Interviewer: The target is the symmetrical bis(5'-nucleosyl)-tetraphosphatase from Halalkalibacterium halodurans.

Target sequence: MNRGKALQLVKPHLTEHRYQHTIGVMETAIDLAKLYGADQQKAELAAIFHDYAKFRDKNEMRTLIREKLSQQDILFYGDELLHAPCGAYYVREEVGIEDEDVLQAIRFHTTGRPNMSLLEKIIFLADYIEPNRQFPGVEKVRTQAKTDLNGAIISSLVNTITFLLKKNQPIYPDTLATYNQLLLEQK

Starting binder: DPELEAAYLEVFGAYVFGDDGSPDDPSSPLGRAVRRLRRVARRVASSGSSYSPASRAAAREYLATL

Backbone model:
Amino acid sequence: MNRGKALQLVKPHLTEHRYQHTIGVMETAIDLAKLYGADQQKAELAAIFHDYAKFRDKNEMRTLIREKLSQQDILFYGDELLHAPCGAYYVREEVGIEDEDVLQAIRFHTTGRPNMSLLEKIIFLADYIEPNRQFPGVEKVRTQAKTDLNGAIISSLVNTITFLLKKNQPIYPDTLATYNQLLLEQK
Amino acid sequence: DPELEAAYLEVFGAYVFGDDGSPDDPSSPLGRAVRRLRRVARRVASSGSSYSPASRAAAREYLATL
């Protein structure tokens, strides 16, 4: 599936602002794939579809998770986490993408997981640092991403976990486990 | 500064956990958060010794990105 077809398929599911974010993620993911030696075509495809379910009906997504997906505990950690696992399902079923590397990069792009693949790390980080993100602290993570993929991911997780703690929001277990696993691997 | 920190967290949350919204749309949660951060940052940057040097520097750095 080429870029033009993929963008045509995703665009009806996104607002204009989210579509521009998707373009930013796609460009960032390709650059990170070149830099760190990942499959650039898979990085492009996963980035284009990562938010496929972003605006899908929340009750539909909750039902899908309960009835068809194994990651049911995610239902207790906020509605903002639903679109990643549901998106992987819809991209397989509605778009016909069956590449597991691509689907897993979509599935885990919000929460991460322990032992993420290189492709999963790239999509996770690209979503955080793409050029349309203008929140304080993002530029430091962008700079780090140029030389230290795992370090940049750790920094993004520190910021995200700190936010959740300050807002008294629960931390999805895989997100904390990802932080711990990457930190313990750091040399 | 607690108010500057709260405004930063609001923008962070709107980008990372928020639904759709443009930073230029004052009716969206992201647009409202950005407007609040700009207002607080201008106050902190201009207030002389009422705020720490670090808080004033952070506010000025943010405003320079606009």

Designer: All structures and binding outcomes here are computed predictions, not measurements.

Interviewer: Suppose the starting binder acquires G31A/V34I. Which way does binding move?

Designer: Downward, most likely, so the start remains the running best. Neither helix 2 position holds the target before or after, but binder D20 loses its hydrogen bonds to target T15 and R18, suggesting an indirect effect.

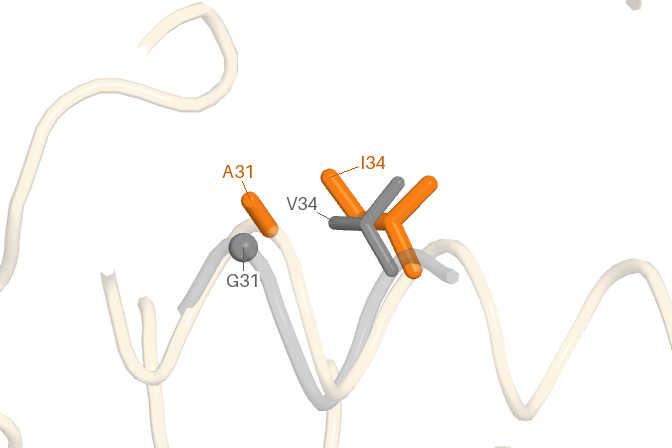
G31A/V34I, with old side chains gray and new ones orange; target residues, otherwise blue, are too distant to appear. In every panel, a dashed line is a polar contact in that particular model; some don't hold up in repeat predictions, and the text doesn't count them.

Interviewer: With D19P/T65V, is the complex more or less stable?

Designer: Slightly more stable in the prediction, making this the running best. Binder T65 has no lasting contact, whereas valine rests against target F135 and P136, a nonpolar patch that plausibly prefers a methyl to a hydroxyl. Binder Y8 and Y62 also gain contacts with P136. The proline gives up a faint touch on target R18, and its contribution cannot be separated.

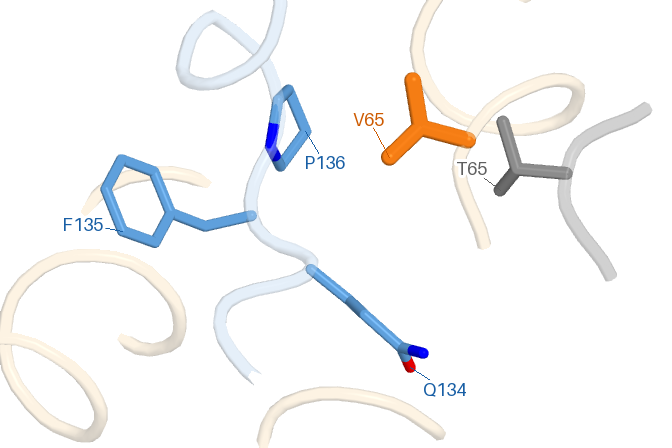
T65V beside target Q134, F135 and P136.

Interviewer: Does Y15L/L37F/L66N bring stronger binding?

Designer: No, predicted binding weakens greatly, and the set is dropped. Beforehand, binder Y15 lies along target R133, Q134 and F135, while L37 meets target P136. The mutant cannot be placed reliably, so contacts cannot identify the cause.

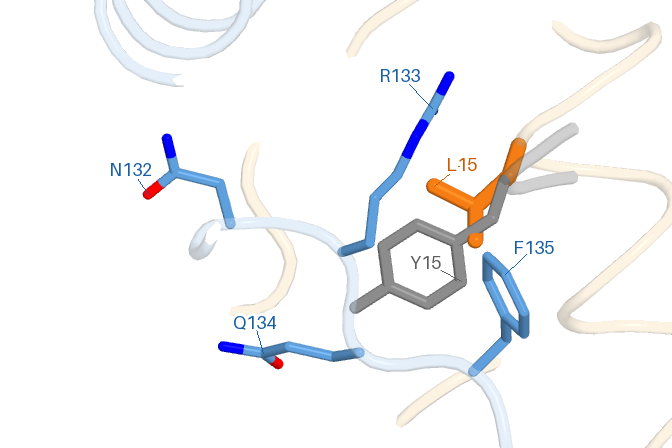
Y15L beside target R133, Q134 and F135.

Interviewer: What is the impact of L9I/P23H on binding strength?

Designer: Predicted strength decreases, so neither stays. Isoleucine keeps leucine's contacts with target F163 and K166 and adds K167, while histidine turns a glancing contact with target Q134 into a hydrogen bond. Binder V11 leaves target F135, but the contacts do not clearly explain the decline.

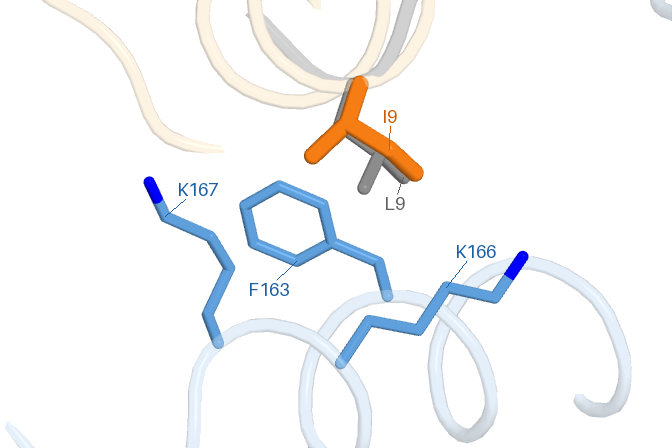
L9I beside target F163, K166 and K167.

Interviewer: Say I introduce L9F/Y15F. What happens to binding?

Designer: It is predicted to decrease, and the running best stands. Both phenylalanines preserve the old contacts, and F9 adds target T162. However, binder V11, F17 and D20 lose target F135, L164 and H17, respectively, perhaps reflecting a shifted helix.

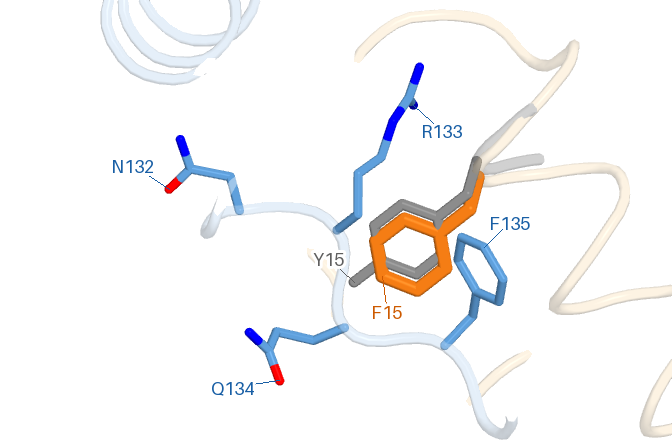
Y15F beside target R133, Q134 and F135.

Interviewer: If the running best acquires G13S/D20V, where does binding go?

Designer: Downward, most likely, so both are discarded. Serine sits more firmly against target F163 than glycine does. But binder D20 hydrogen-bonds to target T15, H17 and R18 and pairs with the arginine's charge, whereas valine only grazes target F55. Losing that network with too little compensation may be the cost.

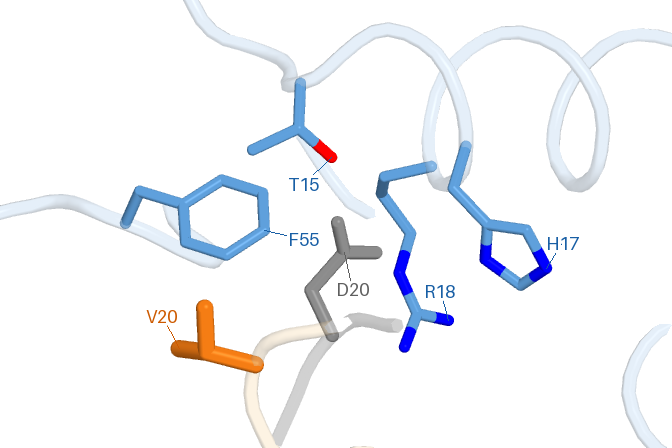
D20V among target T15, H17, R18 and F55.

Interviewer: Would D20M/G21E make the complex more or less stable?

Designer: Slightly more stable, as modelled, and both carry forward. The aspartate network goes again, but flexible methionine reaches target R18, H21 and R133. Binder position 21 loses its backbone hydrogen bond to target H17, while new ones link binder G18 to target R18 and K54, and binder P19 to R18. The loop seems to find another grip.

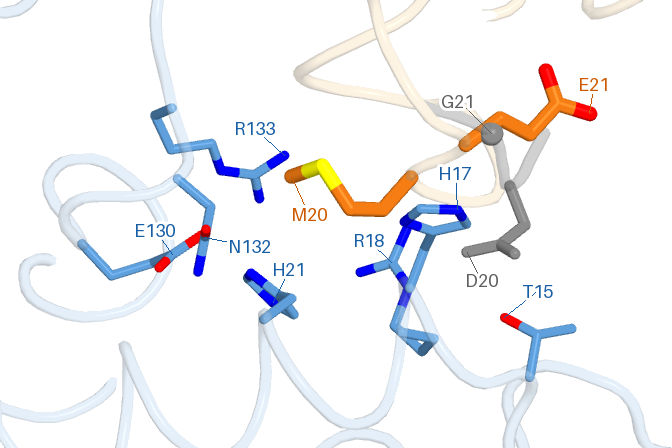
D20M/G21E among target H17, R18, H21 and R133.

Interviewer: Does Y15L/G18Q strengthen binding?

Designer: No, predicted binding falls sharply, with no dependable placement, and the pair is rejected. Both trials containing Y15L fare this way, suggesting that leucine poorly replaces the ring against target R133 to F135. Changing binder G18, whose backbone holds target R18 and K54, could also hurt.

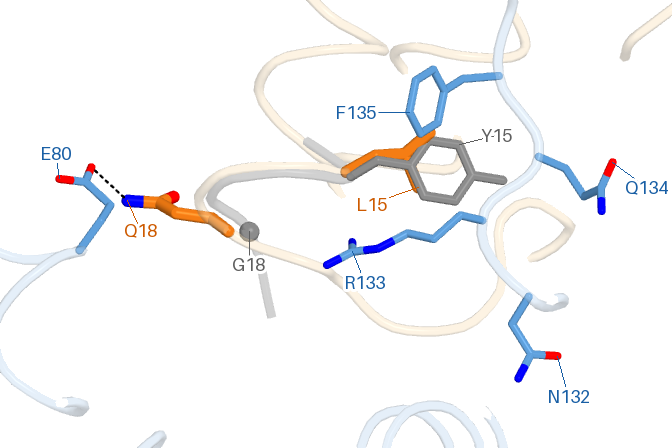
Y15L/G18Q with target E80 and N132 to F135.

Interviewer: How does G13M/G18Y affect binding strength?

Designer: Predicted strength decreases greatly, so the glycines stay. Binder G13 skims target F163, and G18 binds through its backbone. Large side chains may crowd these places or restrict the loop, though the mutant has no trustworthy bound structure to confirm that.

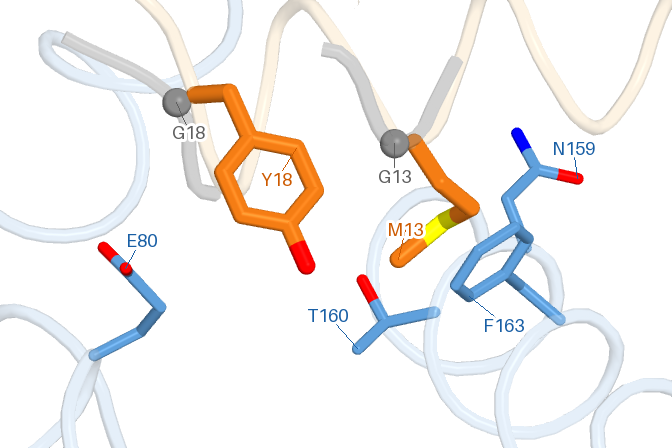
G13M/G18Y with target E80, N159, T160 and F163.

Interviewer: What happens if I introduce P19D/M20D?

Designer: Predicted binding stays about level, and the running best is unchanged. Binder D19 keeps proline's contacts with target R18 and F55. Binder D20 still touches R18 but loses target H21 and R133 and sits near the like charge of target E130, apparently at little net cost.

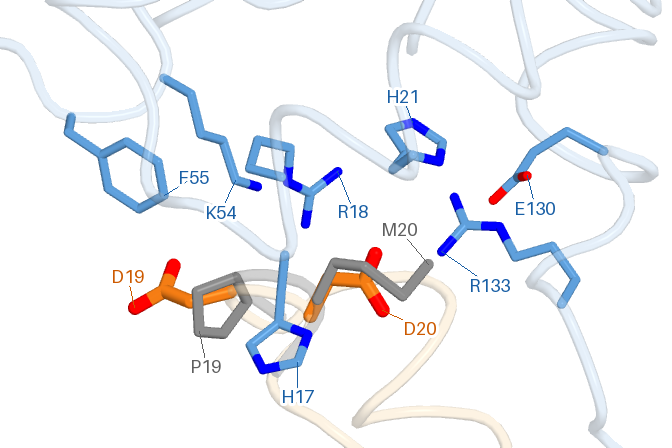
P19D/M20D among target R18, F55, E130 and R133.

Interviewer: Which direction would binding take with V16I/M20D?

Designer: Downward, most likely, so neither is kept. Isoleucine adds target Y128 to valine's contact with F135, and aspartate regains its network with target T15, H17 and R18. Yet binder Y8 and G18 lose their hydrogen bonds. Since M20D is tolerated alongside P19D, either V16I or the combination may be responsible.

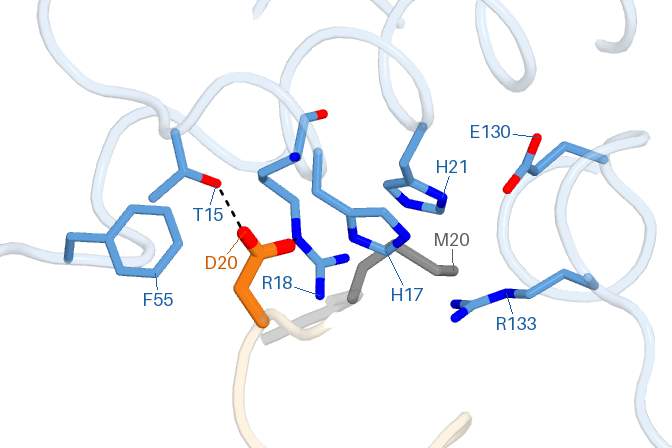
M20D among target T15, H17, R18 and F55.

Interviewer: If V16F/V65W/L66F goes in, is the complex more or less stable?

Designer: Far less stable, by prediction, and the set is dropped. Compared with the valines, F16 adds target Y128 and R133, and W65 adds target V138 and E139; F66 holds nothing. Meanwhile, binder F17, G18 and P19 each lose a contact. The bulky rings may displace that stretch.

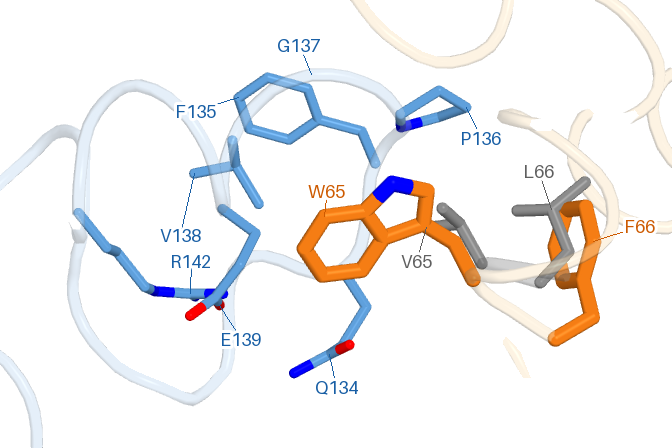
V65W/L66F near target Q134, P136, V138 and E139.

Interviewer: Does S22D/A58L/A64R bind more strongly than the running best?

Designer: Yes, slightly, in the prediction, and it takes over. Binder D22 leans on target H17 just as serine does, and the two helix 3 positions make no lasting target contact before or after. The contacts leave this gain unexplained.

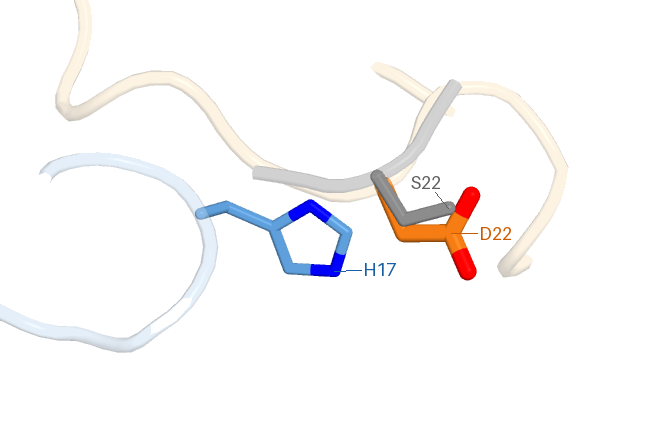
S22D beside target H17.

Interviewer: What does D1S/A6D do to binding strength?

Designer: Predicted strength increases slightly, and both are kept. Binder position 1 stays unengaged, but D6 forms a salt bridge with target K167 where alanine offers nothing. That charge pairing is a plausible reason, although no trial isolates it.

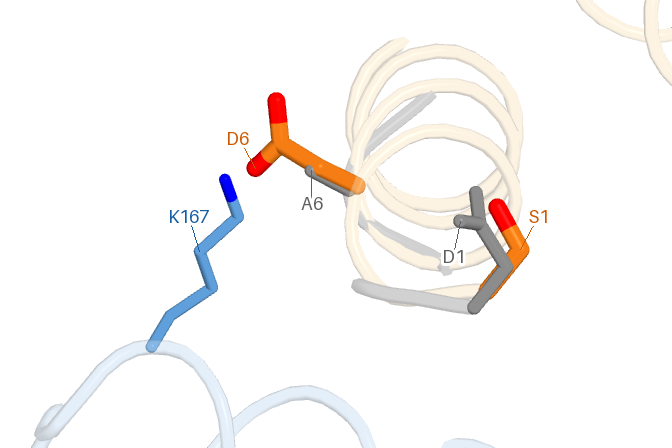
D1S/A6D with target K167.

Interviewer: Say I add Y8W/P23S. What happens?

Designer: Predicted binding decreases, so the running best holds. Tryptophan retains tyrosine's packing and hydrogen bond at target P136 and reaches N159, while binder position 23 stays unengaged. However, the new salt bridge disappears, and binder F17 loses target T160 and L164. The larger ring may nudge helix 1.

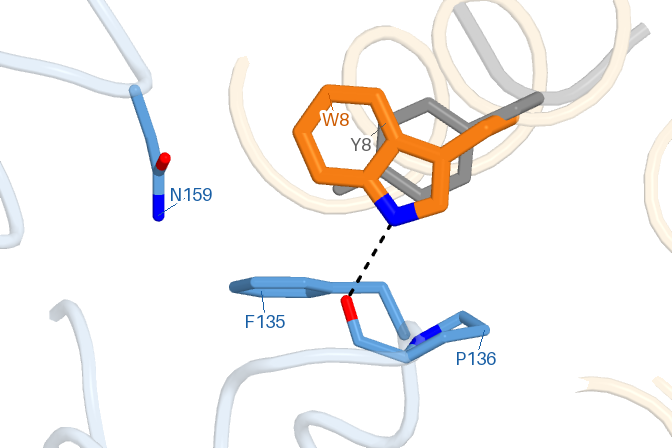
Y8W beside target F135, P136 and N159.

Interviewer: Supposing the binder acquires D22Y/Y62L, which way does binding move?

Designer: Far downward, most likely, and neither carries forward. Binder positions 22 and 62 still meet target H17 and P136, respectively. Binder V65 loses P136 while M20 gains H17, changes that hardly explain so large a fall.

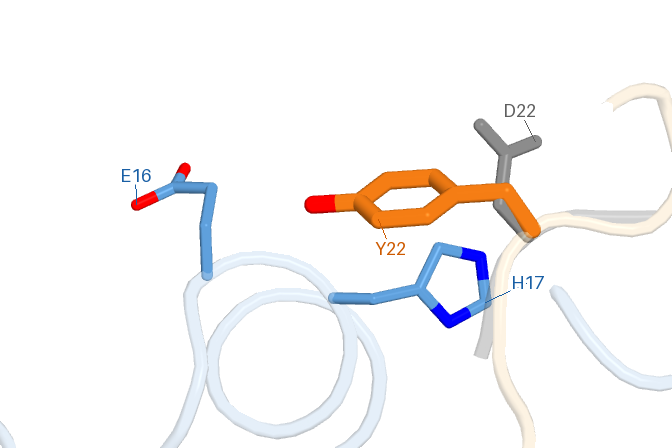
D22Y beside target E16 and H17.

Interviewer: Is the complex more or less stable with E5A/Y15F/L66F?

Designer: Much less stable, as computed, so the set is rejected. Alanine cannot form binder E5's salt bridge with target K166, and Y15F removes a hydroxyl from the ring along target R133 to F135. Binder L66 only brushes the target beforehand. With no reliable placement, the blame cannot be divided.

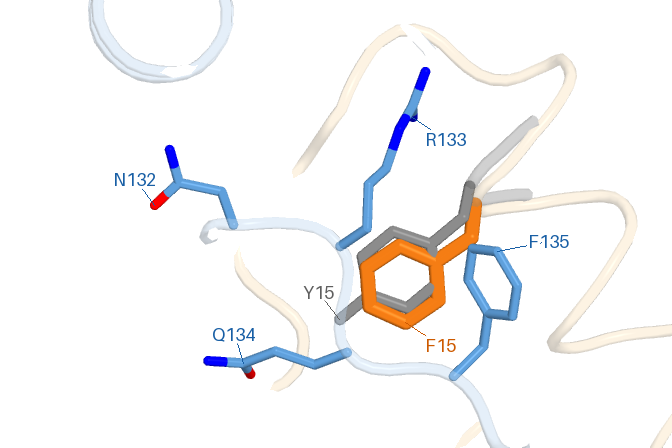
Y15F near target N132 to F135.

Interviewer: Does Y15F/E21G/D22G give stronger binding?

Designer: No, predicted binding weakens, and the running best remains. Binder F15 keeps tyrosine's contacts, but both glycines let go of target H17, and binder G18 loses its hydrogen bond to target R18. A more flexible loop may cost more to hold in place.

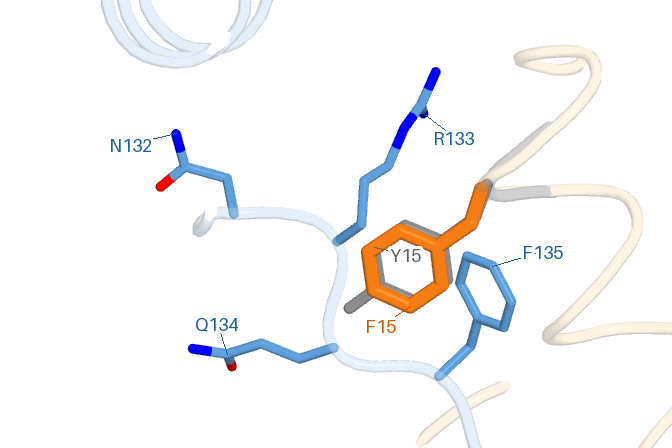
Y15F alongside target R133, Q134 and F135.

Interviewer: Which design comes out best overall?

Designer: The one carrying D1S/A6D/D19P/D20M/G21E/S22D/A58L/A64R/T65V. Its slight gains add up to far better predicted binding than the start, with a confidently modelled interface.

Final binder: SPELEDAYLEVFGAYVFGPMEDPDDPSSPLGRAVRRLRRVARRVASSGSSYSPASRALAREYLRVL

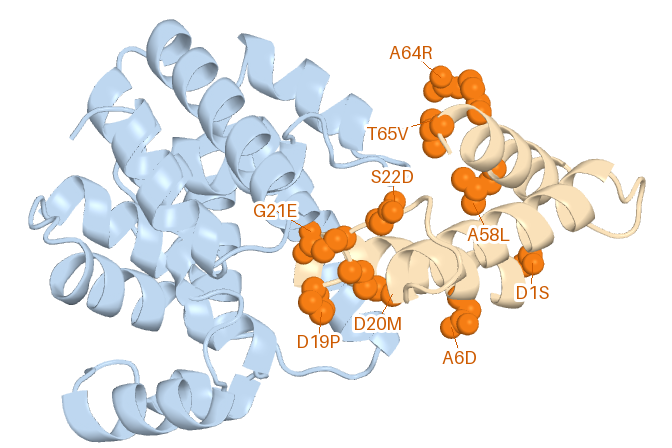
The final complex, with the target pale blue, the binder pale orange and side chains that differ from the start as orange spheres.

Interviewer: What does this target want from a binder?

Designer: The predictions favor a nonpolar, aromatic face on helix 1. Binder F12 sits among target Y128, F135, N159, T160 and F163, with binder L9 and F17 also covering F163. Binder Y8, Y15 and V16 hold the target's R133 to P136 loop, joined from helix 3 by Y62 and the compact V65.

They also favor acidic side chains at binder positions 5 and 6, facing target K166 and K167. In the binder's loop, G18 offers its backbone to target R18, P19 meets target F55, and D22 meets target H17. Binder position 20 accepts methionine or aspartate depending on its neighbors, and is not a steady contact in the final complex.

The predictions discourage replacing binder Y15, enlarging G13 or G18, adding glycines to the loop, and putting bigger side chains at positions 8, 9, 16 or 65. Each warning comes from combined mutations, so none is certain alone. Extra contacts at a mutated position often come with losses elsewhere, so the favored design keeps helix 1 and the loop seated together.